# Minibinder substitutions against shikimate kinase

The target is bacterial shikimate kinase.

Target sequence: MKGERDNVILIGMPGAGKSTVGVVLAKRLGFDFIDTDLLIQRRTGRHLQEIIANEGLESFKKHEEQVLLTLCTHESVISTGGSAVYSQKGMTALKDRGTVVFLDVPLANLQQRISDMDSRGLVIDPGETLADLYRQRRPLYLRYADLRINTEGLNVEETATRIAEHWAALQS

Starting minibinder: LEGFPRRYEELVKAGASQEAQRAFLIELLKATGLEKKRDLYLAQFEDFDDIKEVAIFFFNKIMEKALRQ

The two are predicted to dock like this:
């Protein structure tokens, strides 16, 4: 089935729960689960923070884009890093292979989640805040999304159910 | 479809209520042949508080679908 768009791609801010929700969704659909951050690490042999610290954010984005461009899979839930939407080529490739779902978490909830965790996975330029990143990226998440899911008030299982329901409605 | 982008921009600039913007988007769905998926598209806006973001997202997605037909 050439050209079949059967993947579900999760985008959203750091702290949106893309990997957690993604694993639950993959189990519900009987799909594989893929985390592009793990693919970047496997491709480079380095942790993401090492890439950023030693080569800079622009080099990290190039590695990320290459993973997005070369990803070839079917019936998979794909969790992306929060910066994936900076790659127009990468996002175009993902949209060609599946449905892009924006996990929309209110800024206040993101701030609480990140405040409750060590922020080691957060890719922020010096001098920027989470609020700055949210404002910068949110138009991009909305632009690339085929579906938007407001997760406010939803637990992981409810979020995965909502995604599956909207995805099925879009397919019909 | 001609004129919908200008009409929507004017509606947003005038500070139209969410109900008025929802009604305009329903009109767009009817004009573009997408009314069968009306509930899906409207659900995308159900919990938005920032009407400008909602308008940009919904309008662009509907216009993209309409132009592919």
């Amino acid at each position: 089935m050439k050209g079949e768009r059967d993947n579900v791609i999760l985008i959203g801010m750091p702290g949106a729960g893309k990997s957690t929700v993604g694993v639950v969704l993959a189990k519900r659909l009987g799909f594989d689960f893929i985390d592009t951050d793990l693919l970047i690490q496997r491709r480079t042999g380095r942790h993401l923070q090492e890439i950023i610290a030693n080569e800079g954010l622009e080099s990290f984005k190039k590695h990320e884009e290459q993973v997005l461009l070369t990803l070839c899979t079917h019936e998979s839930v794909i969790s992306t890093g929060g910066s994936a939407v900076y790659s127009q080529k990468g996002m175009t490739a993902l949209k060609d292979r599946g449905t892009v779902v924006f996990l929309d978490v209110p800024l206040a909830n993101l701030q609480q989640r990140i405040s409750d965790m060590d922020s080691r996975g957060l890719v922020i330029d010096p001098g920027e805040t989470l609020a700055d990143l949210y404002r910068q990226r949110r138009p991009l998440y909305l632009r690339y999304a085929d579906l938007r899911i407001n997760t406010e008030g939803l637990n992981v299982e409810e979020t995965a159910t909502r995604i599956a329901e909207h995805w099925a409605a879009l397919q019909s | 479809l001609e004129g919908f982008p200008r009409r929507y921009e004017e509606l947003v600039k005038a500070g139209a209520s969410q109900e008025a913007q929802r009604a305009f988007l329903i009109e767009l769905l009817k004009a573009t042949g997408l009314e069968k998926k009306r509930d899906l598209y409207l659900a995308q806006f159900e919990d938005f508080d920032d009407i400008k973001e909602v308008a940009i997202f919904f309008f662009n997605k509907i216009m993209e679908k309409a132009l592919r037909q």

Every structure here, and every gain, loss or tie, is computed rather than measured.

## Binder helices 3 and 4

Q: The starting design is the first baseline. It has no reliable pose, so the contacts of its A43 and D47, in helix 3, are unknown. Is predicted binding gained or reduced with A43T+D47Q?

A: Neither; it is about the same. The variant also lacks a dependable pose, and the baseline stays.

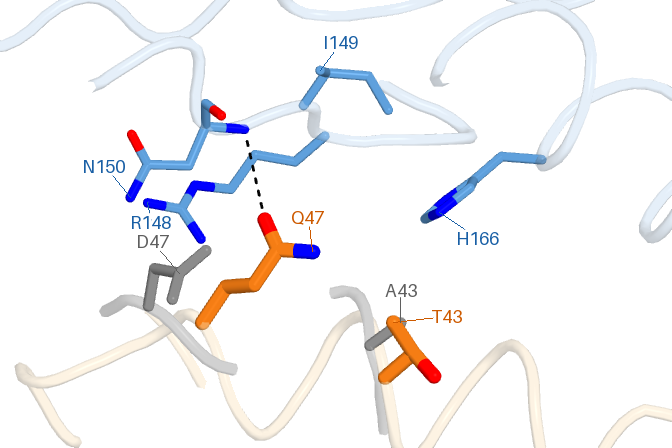
A43T+D47Q near target R148, I149, N150 and H166, with old side chains gray, new ones orange and target residues blue. The close-ups each come from a single predicted structure, whose polar contacts are dashed; some don't hold up in repeat predictions, and the text doesn't count them.

Q: Binder Q44 (helix 3) and F57 (helix 4) likewise have no assignable contacts. Is the Q44Y+F57W variant predicted to bind more strongly?

A: No, it appears to bind more weakly and is dropped. Both side chains grow, but without a trustworthy pose the cause is unclear.

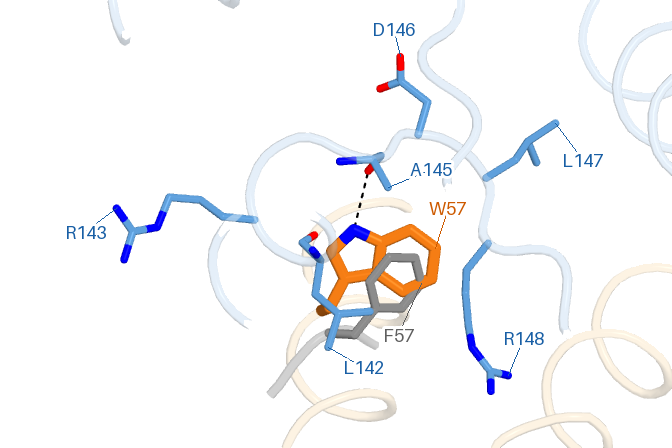
F57W beside target L142, R143 and A145 through R148.

Q: Binder F58 lies in helix 4, its contacts also unknown. Should I prioritize F58T when choosing which binders to make?

A: Yes; predicted binding rises, and F58T enters the baseline. The binder now docks convincingly, although T58 makes no consistent target contact. The smaller side chain may help indirectly, through the binder's own packing.

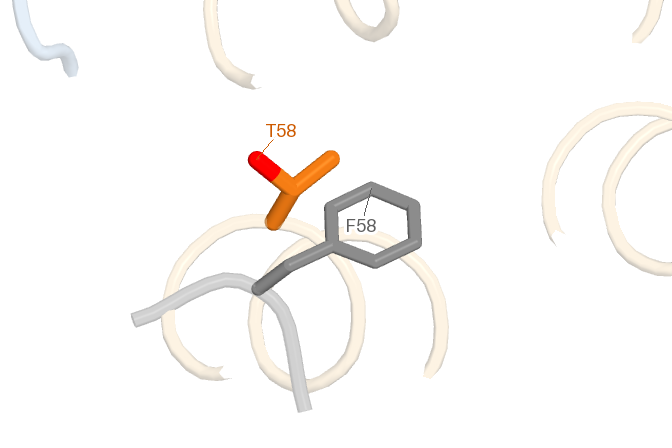
F58T, with no target residue close enough to draw.

Q: In helix 4, binder E53 forms a salt bridge with target R138 and rests against L142, while binder K65 hydrogen-bonds to the backbone of target L170. What happens to binding with E53I+K65T?

A: Predicted binding deteriorates sharply, and the pair is rejected. No reliable pose remains, and this trial cannot divide the loss between the two substitutions.

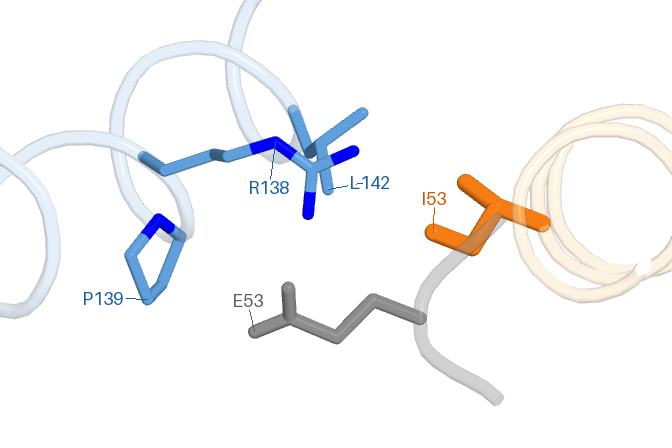
E53I overlaid on the baseline pose, with target R138, P139 and L142.

Q: Binder L40, in helix 3, nestles against target H166, A169 and L170, and binder E53 meets target R138 and L142. Is L40K+E53N likely to gain or lose affinity?

A: It is predicted to lose a great deal, so the baseline stands. The binder no longer finds a convincing placement. A charged lysine plausibly suits the largely nonpolar patch poorly, though E53N may contribute.

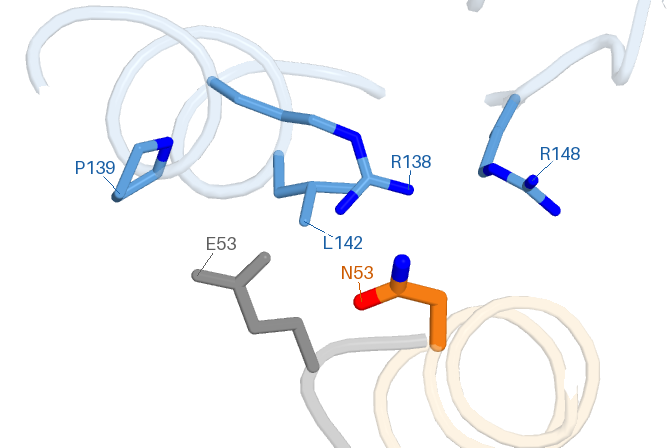
E53N overlaid on the baseline pose, with target R138, P139, L142 and R148.

Q: Binder K65 donates a hydrogen bond to the backbone of target L170. Is complex formation favoured or disfavoured by K65F alone?

A: Disfavoured in the prediction, so lysine stays. F65 lies against L170, but its ring cannot make that bond. The position may simply suit a flexible, charged side chain better than an aromatic one.

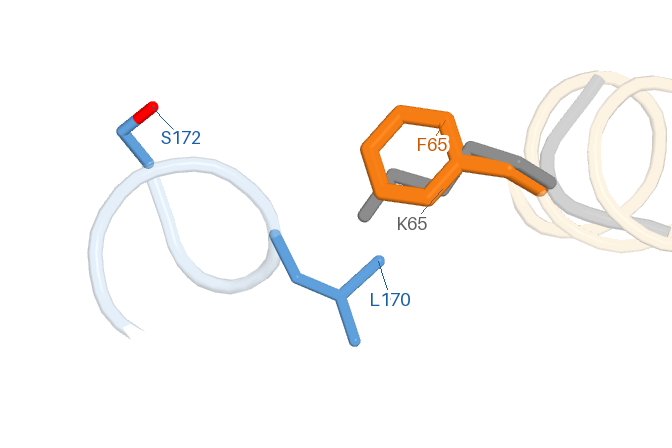
K65F beside target L170 and S172.

Q: In helix 3, binder L40 contacts target H166, A169 and L170, and the backbone of binder E46 hydrogen-bonds to target R148. Is predicted binding gained or reduced with L40S+E46T?

A: Greatly reduced, and the pair is discarded. The pose becomes uncertain. Serine is probably too small and polar to replace leucine, but its effect is not separated from that of E46T.

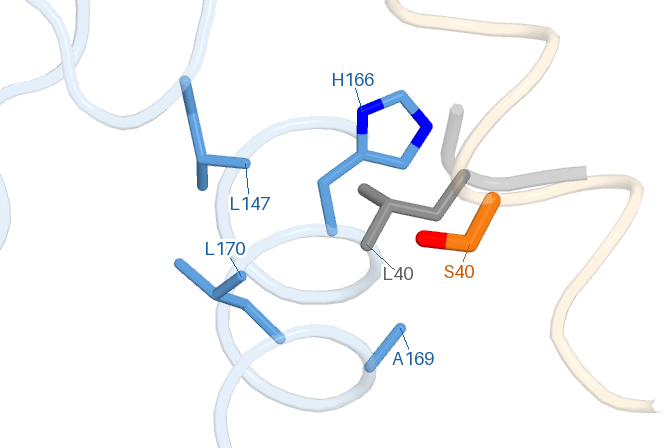
L40S overlaid on the baseline pose, with target L147, H166, A169 and L170.

## Helix 1 and the contact face

Q: Binder Y8, in helix 1, has no lasting contact with the target. Is the Y8N variant predicted to bind more strongly?

A: Yes, it appears to, and Y8N joins F58T in the baseline. N8 also stays off the target, but binder Q44 gains a hydrogen bond to target H166. This suggests an indirect adjustment of the contact face.

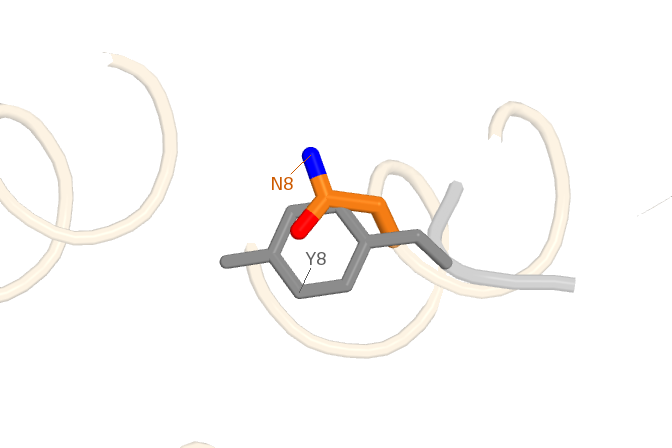
Y8N, with no target residue near enough to show.

Q: Binder L40 still sits against target H166, A169 and L170, and the E46 backbone still bonds to target R148. Should I prioritize L40V+E46D?

A: No, deprioritize it; predicted binding falls. V40 keeps H166 and A169 but misses L170, and D46 has no regular partner. The pose shifts: binder D47 gains contacts with target R148 and N150, and binder F48 with target L142. Meanwhile binder K37 loses its bonds to target A169 and S172, and the Q44 backbone loses its bond to R148. Valine's shorter reach may matter, though either substitution could be responsible.

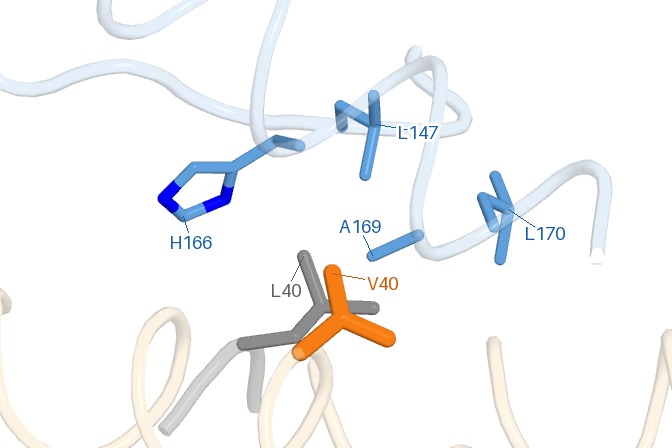
L40V among target L147, H166, A169 and L170.

Q: Binder Y41, in helix 3, only grazes target L170, whereas binder F57 lies across target L142, A145, L147 and R148. What happens to binding with Y41F+F57H?

A: Predicted binding deteriorates severely, and neither is kept. F41 has no persistent contact. H57 retains L142 and A145 and hydrogen-bonds to the L142 backbone, but gives up L147 and R148. Binder E53 picks up target P139, while the bond from binder Q44 to target H166 disappears. Poorer nonpolar coverage at position 57 is a plausible cause, although Y41F may share the blame.

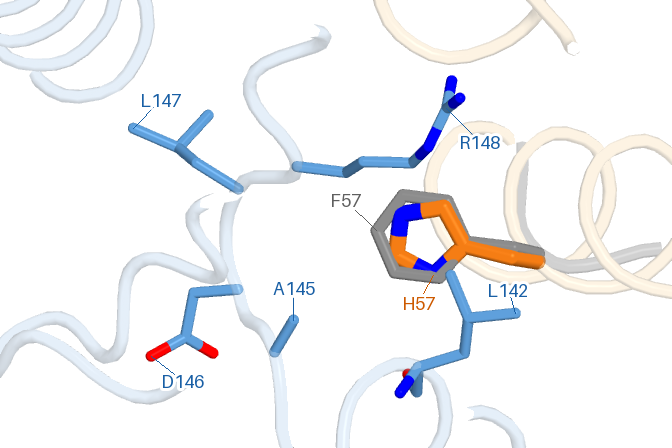
F57H beside target L142 and A145 through R148.

Q: In the baseline carrying Y8N, binder K65 merely brushes target L170. Is complex formation favoured or disfavoured by K65F here?

A: Strongly disfavoured, by prediction, and the baseline holds. F65 also just skims L170. Binder D50 replaces D47 in a salt bridge with target R138, and binder K37 and E46 lose hydrogen bonds to target S172 and R148, respectively. The local contact explains little, so the ring may disturb the interface indirectly.

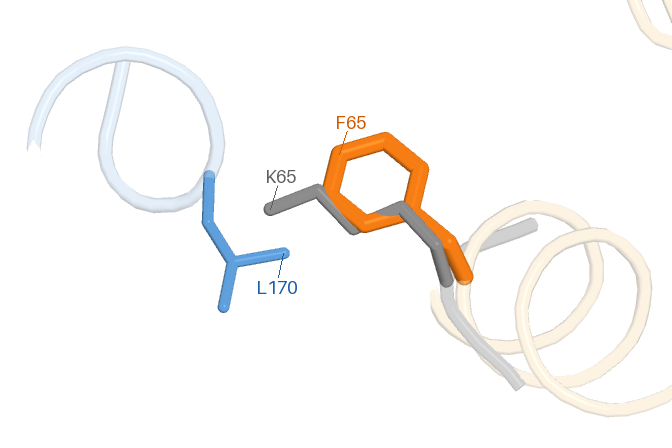
K65F beside target L170.

## Around the loop leading into helix 4

Q: Binder D49, in this loop, hydrogen-bonds to target Y134. Is predicted binding gained or reduced with D49E?

A: Neither; it is essentially unchanged, and aspartate stays. E49 keeps the bond and also leans on Y134, while binder Q44 loses its bond to target H166. These changes may offset each other.

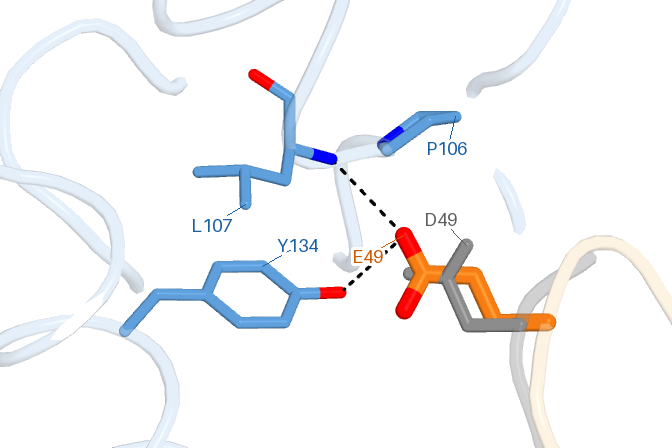
D49E with target P106, L107 and Y134.

Q: Binder E53 pairs with the charge of target R138 and touches L142. Is the E53Q variant predicted to bind more strongly?

A: No, it appears comparable and is not adopted. Q53 loses the salt bridge but keeps L142, suggesting that the charge is dispensable. The earlier losses involving E53I and E53N may therefore reflect their shorter side chains or the accompanying substitutions.

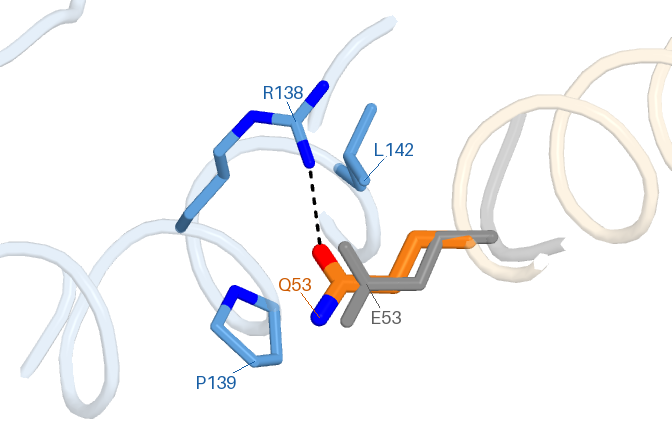
E53Q with target R138, P139 and L142.

Q: Binder L11, in helix 1, has no stable target contact, while V54, in helix 4, presses against target R148. Is L11M+V54G likely to gain or lose affinity?

A: It is predicted to gain substantially, and both enter the baseline. Neither new residue holds a target contact, but the pose shifts. Binder L40 reaches target L147, and the backbone of binder D47 bonds to R148 as that of Q44 lets go. Binder K37 trades its earlier bonds to target A169 and S172 for one to the L170 backbone. Removing valine's bulk may let the binder settle around R148, though a contribution from L11M cannot be excluded.

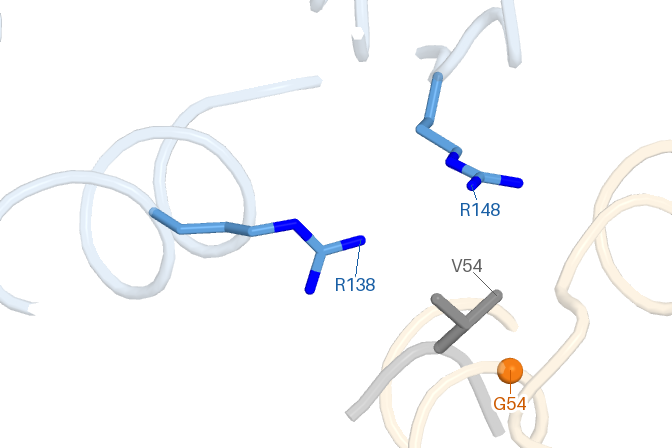
V54G near target R138 and R148.

Q: In the shifted pose, binder D49 sits near another negative charge, target E152. Is complex formation favoured or disfavoured by D49E now?

A: Neither; predicted formation is about the same, and the baseline is retained. E49 remains near E152, so the extra length probably does little to relieve any repulsion.

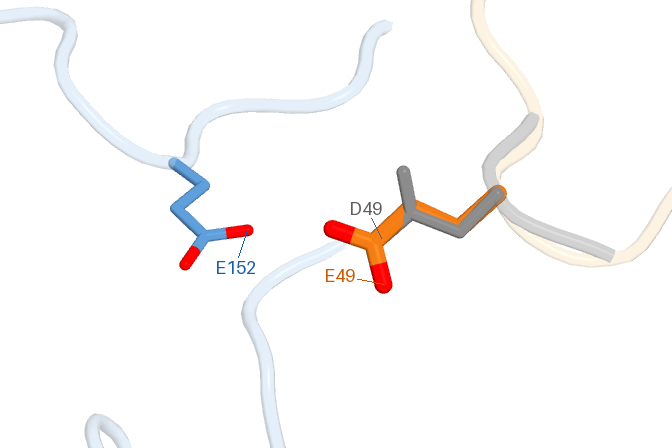
D49E beside target E152.

## What the target wants from a binder

The best design overall carries Y8N+L11M+V54G+F58T. It has a confidently modelled interface and is predicted to bind far better than the start.

Its sequence: LEGFPRRNEEMVKAGASQEAQRAFLIELLKATGLEKKRDLYLAQFEDFDDIKEGAIFTFNKIMEKALRQ

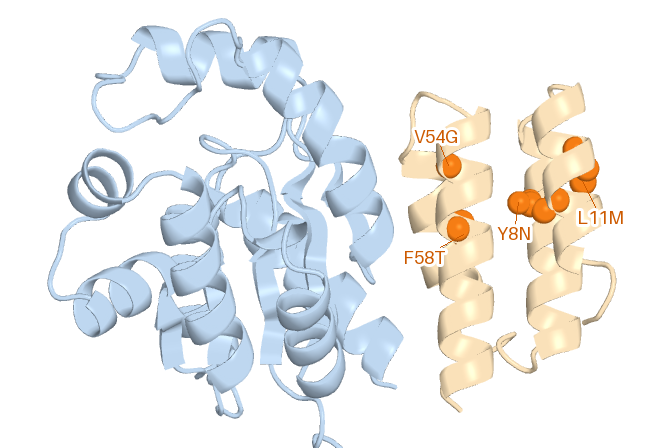
The whole final complex, with the target pale blue, the binder pale orange and side chains that differ from the start as orange spheres.

The predictions favour sizeable nonpolar side chains at two binder positions: leucine at 40, against target L147, H166, A169 and L170, and phenylalanine at 57, against target L142, A145, L147 and R148. Every replacement at these positions fares worse, though always alongside another substitution. Binder F48 adds packing on L142 and R148.

Polar contacts surround this core. Binder Q44 hydrogen-bonds to target H166 and the R148 backbone, while binder D47 forms a salt bridge with R148 and bonds to N150. Binder K37 reaches the target backbone at L170 and S172, and K61 does so at L142, R143 and A145. Binder R68 pairs with target D146, albeit near the like charges of R5 and K95. Position 53 accepts glutamate or glutamine, and position 49 either acid.

Away from direct contact, the predictions favour threonine at 58, asparagine at 8, and glycine at 54 together with methionine at 11. They argue against phenylalanine at 65 and, less certainly, against smaller or charged residues at 40 and histidine or tryptophan at 57.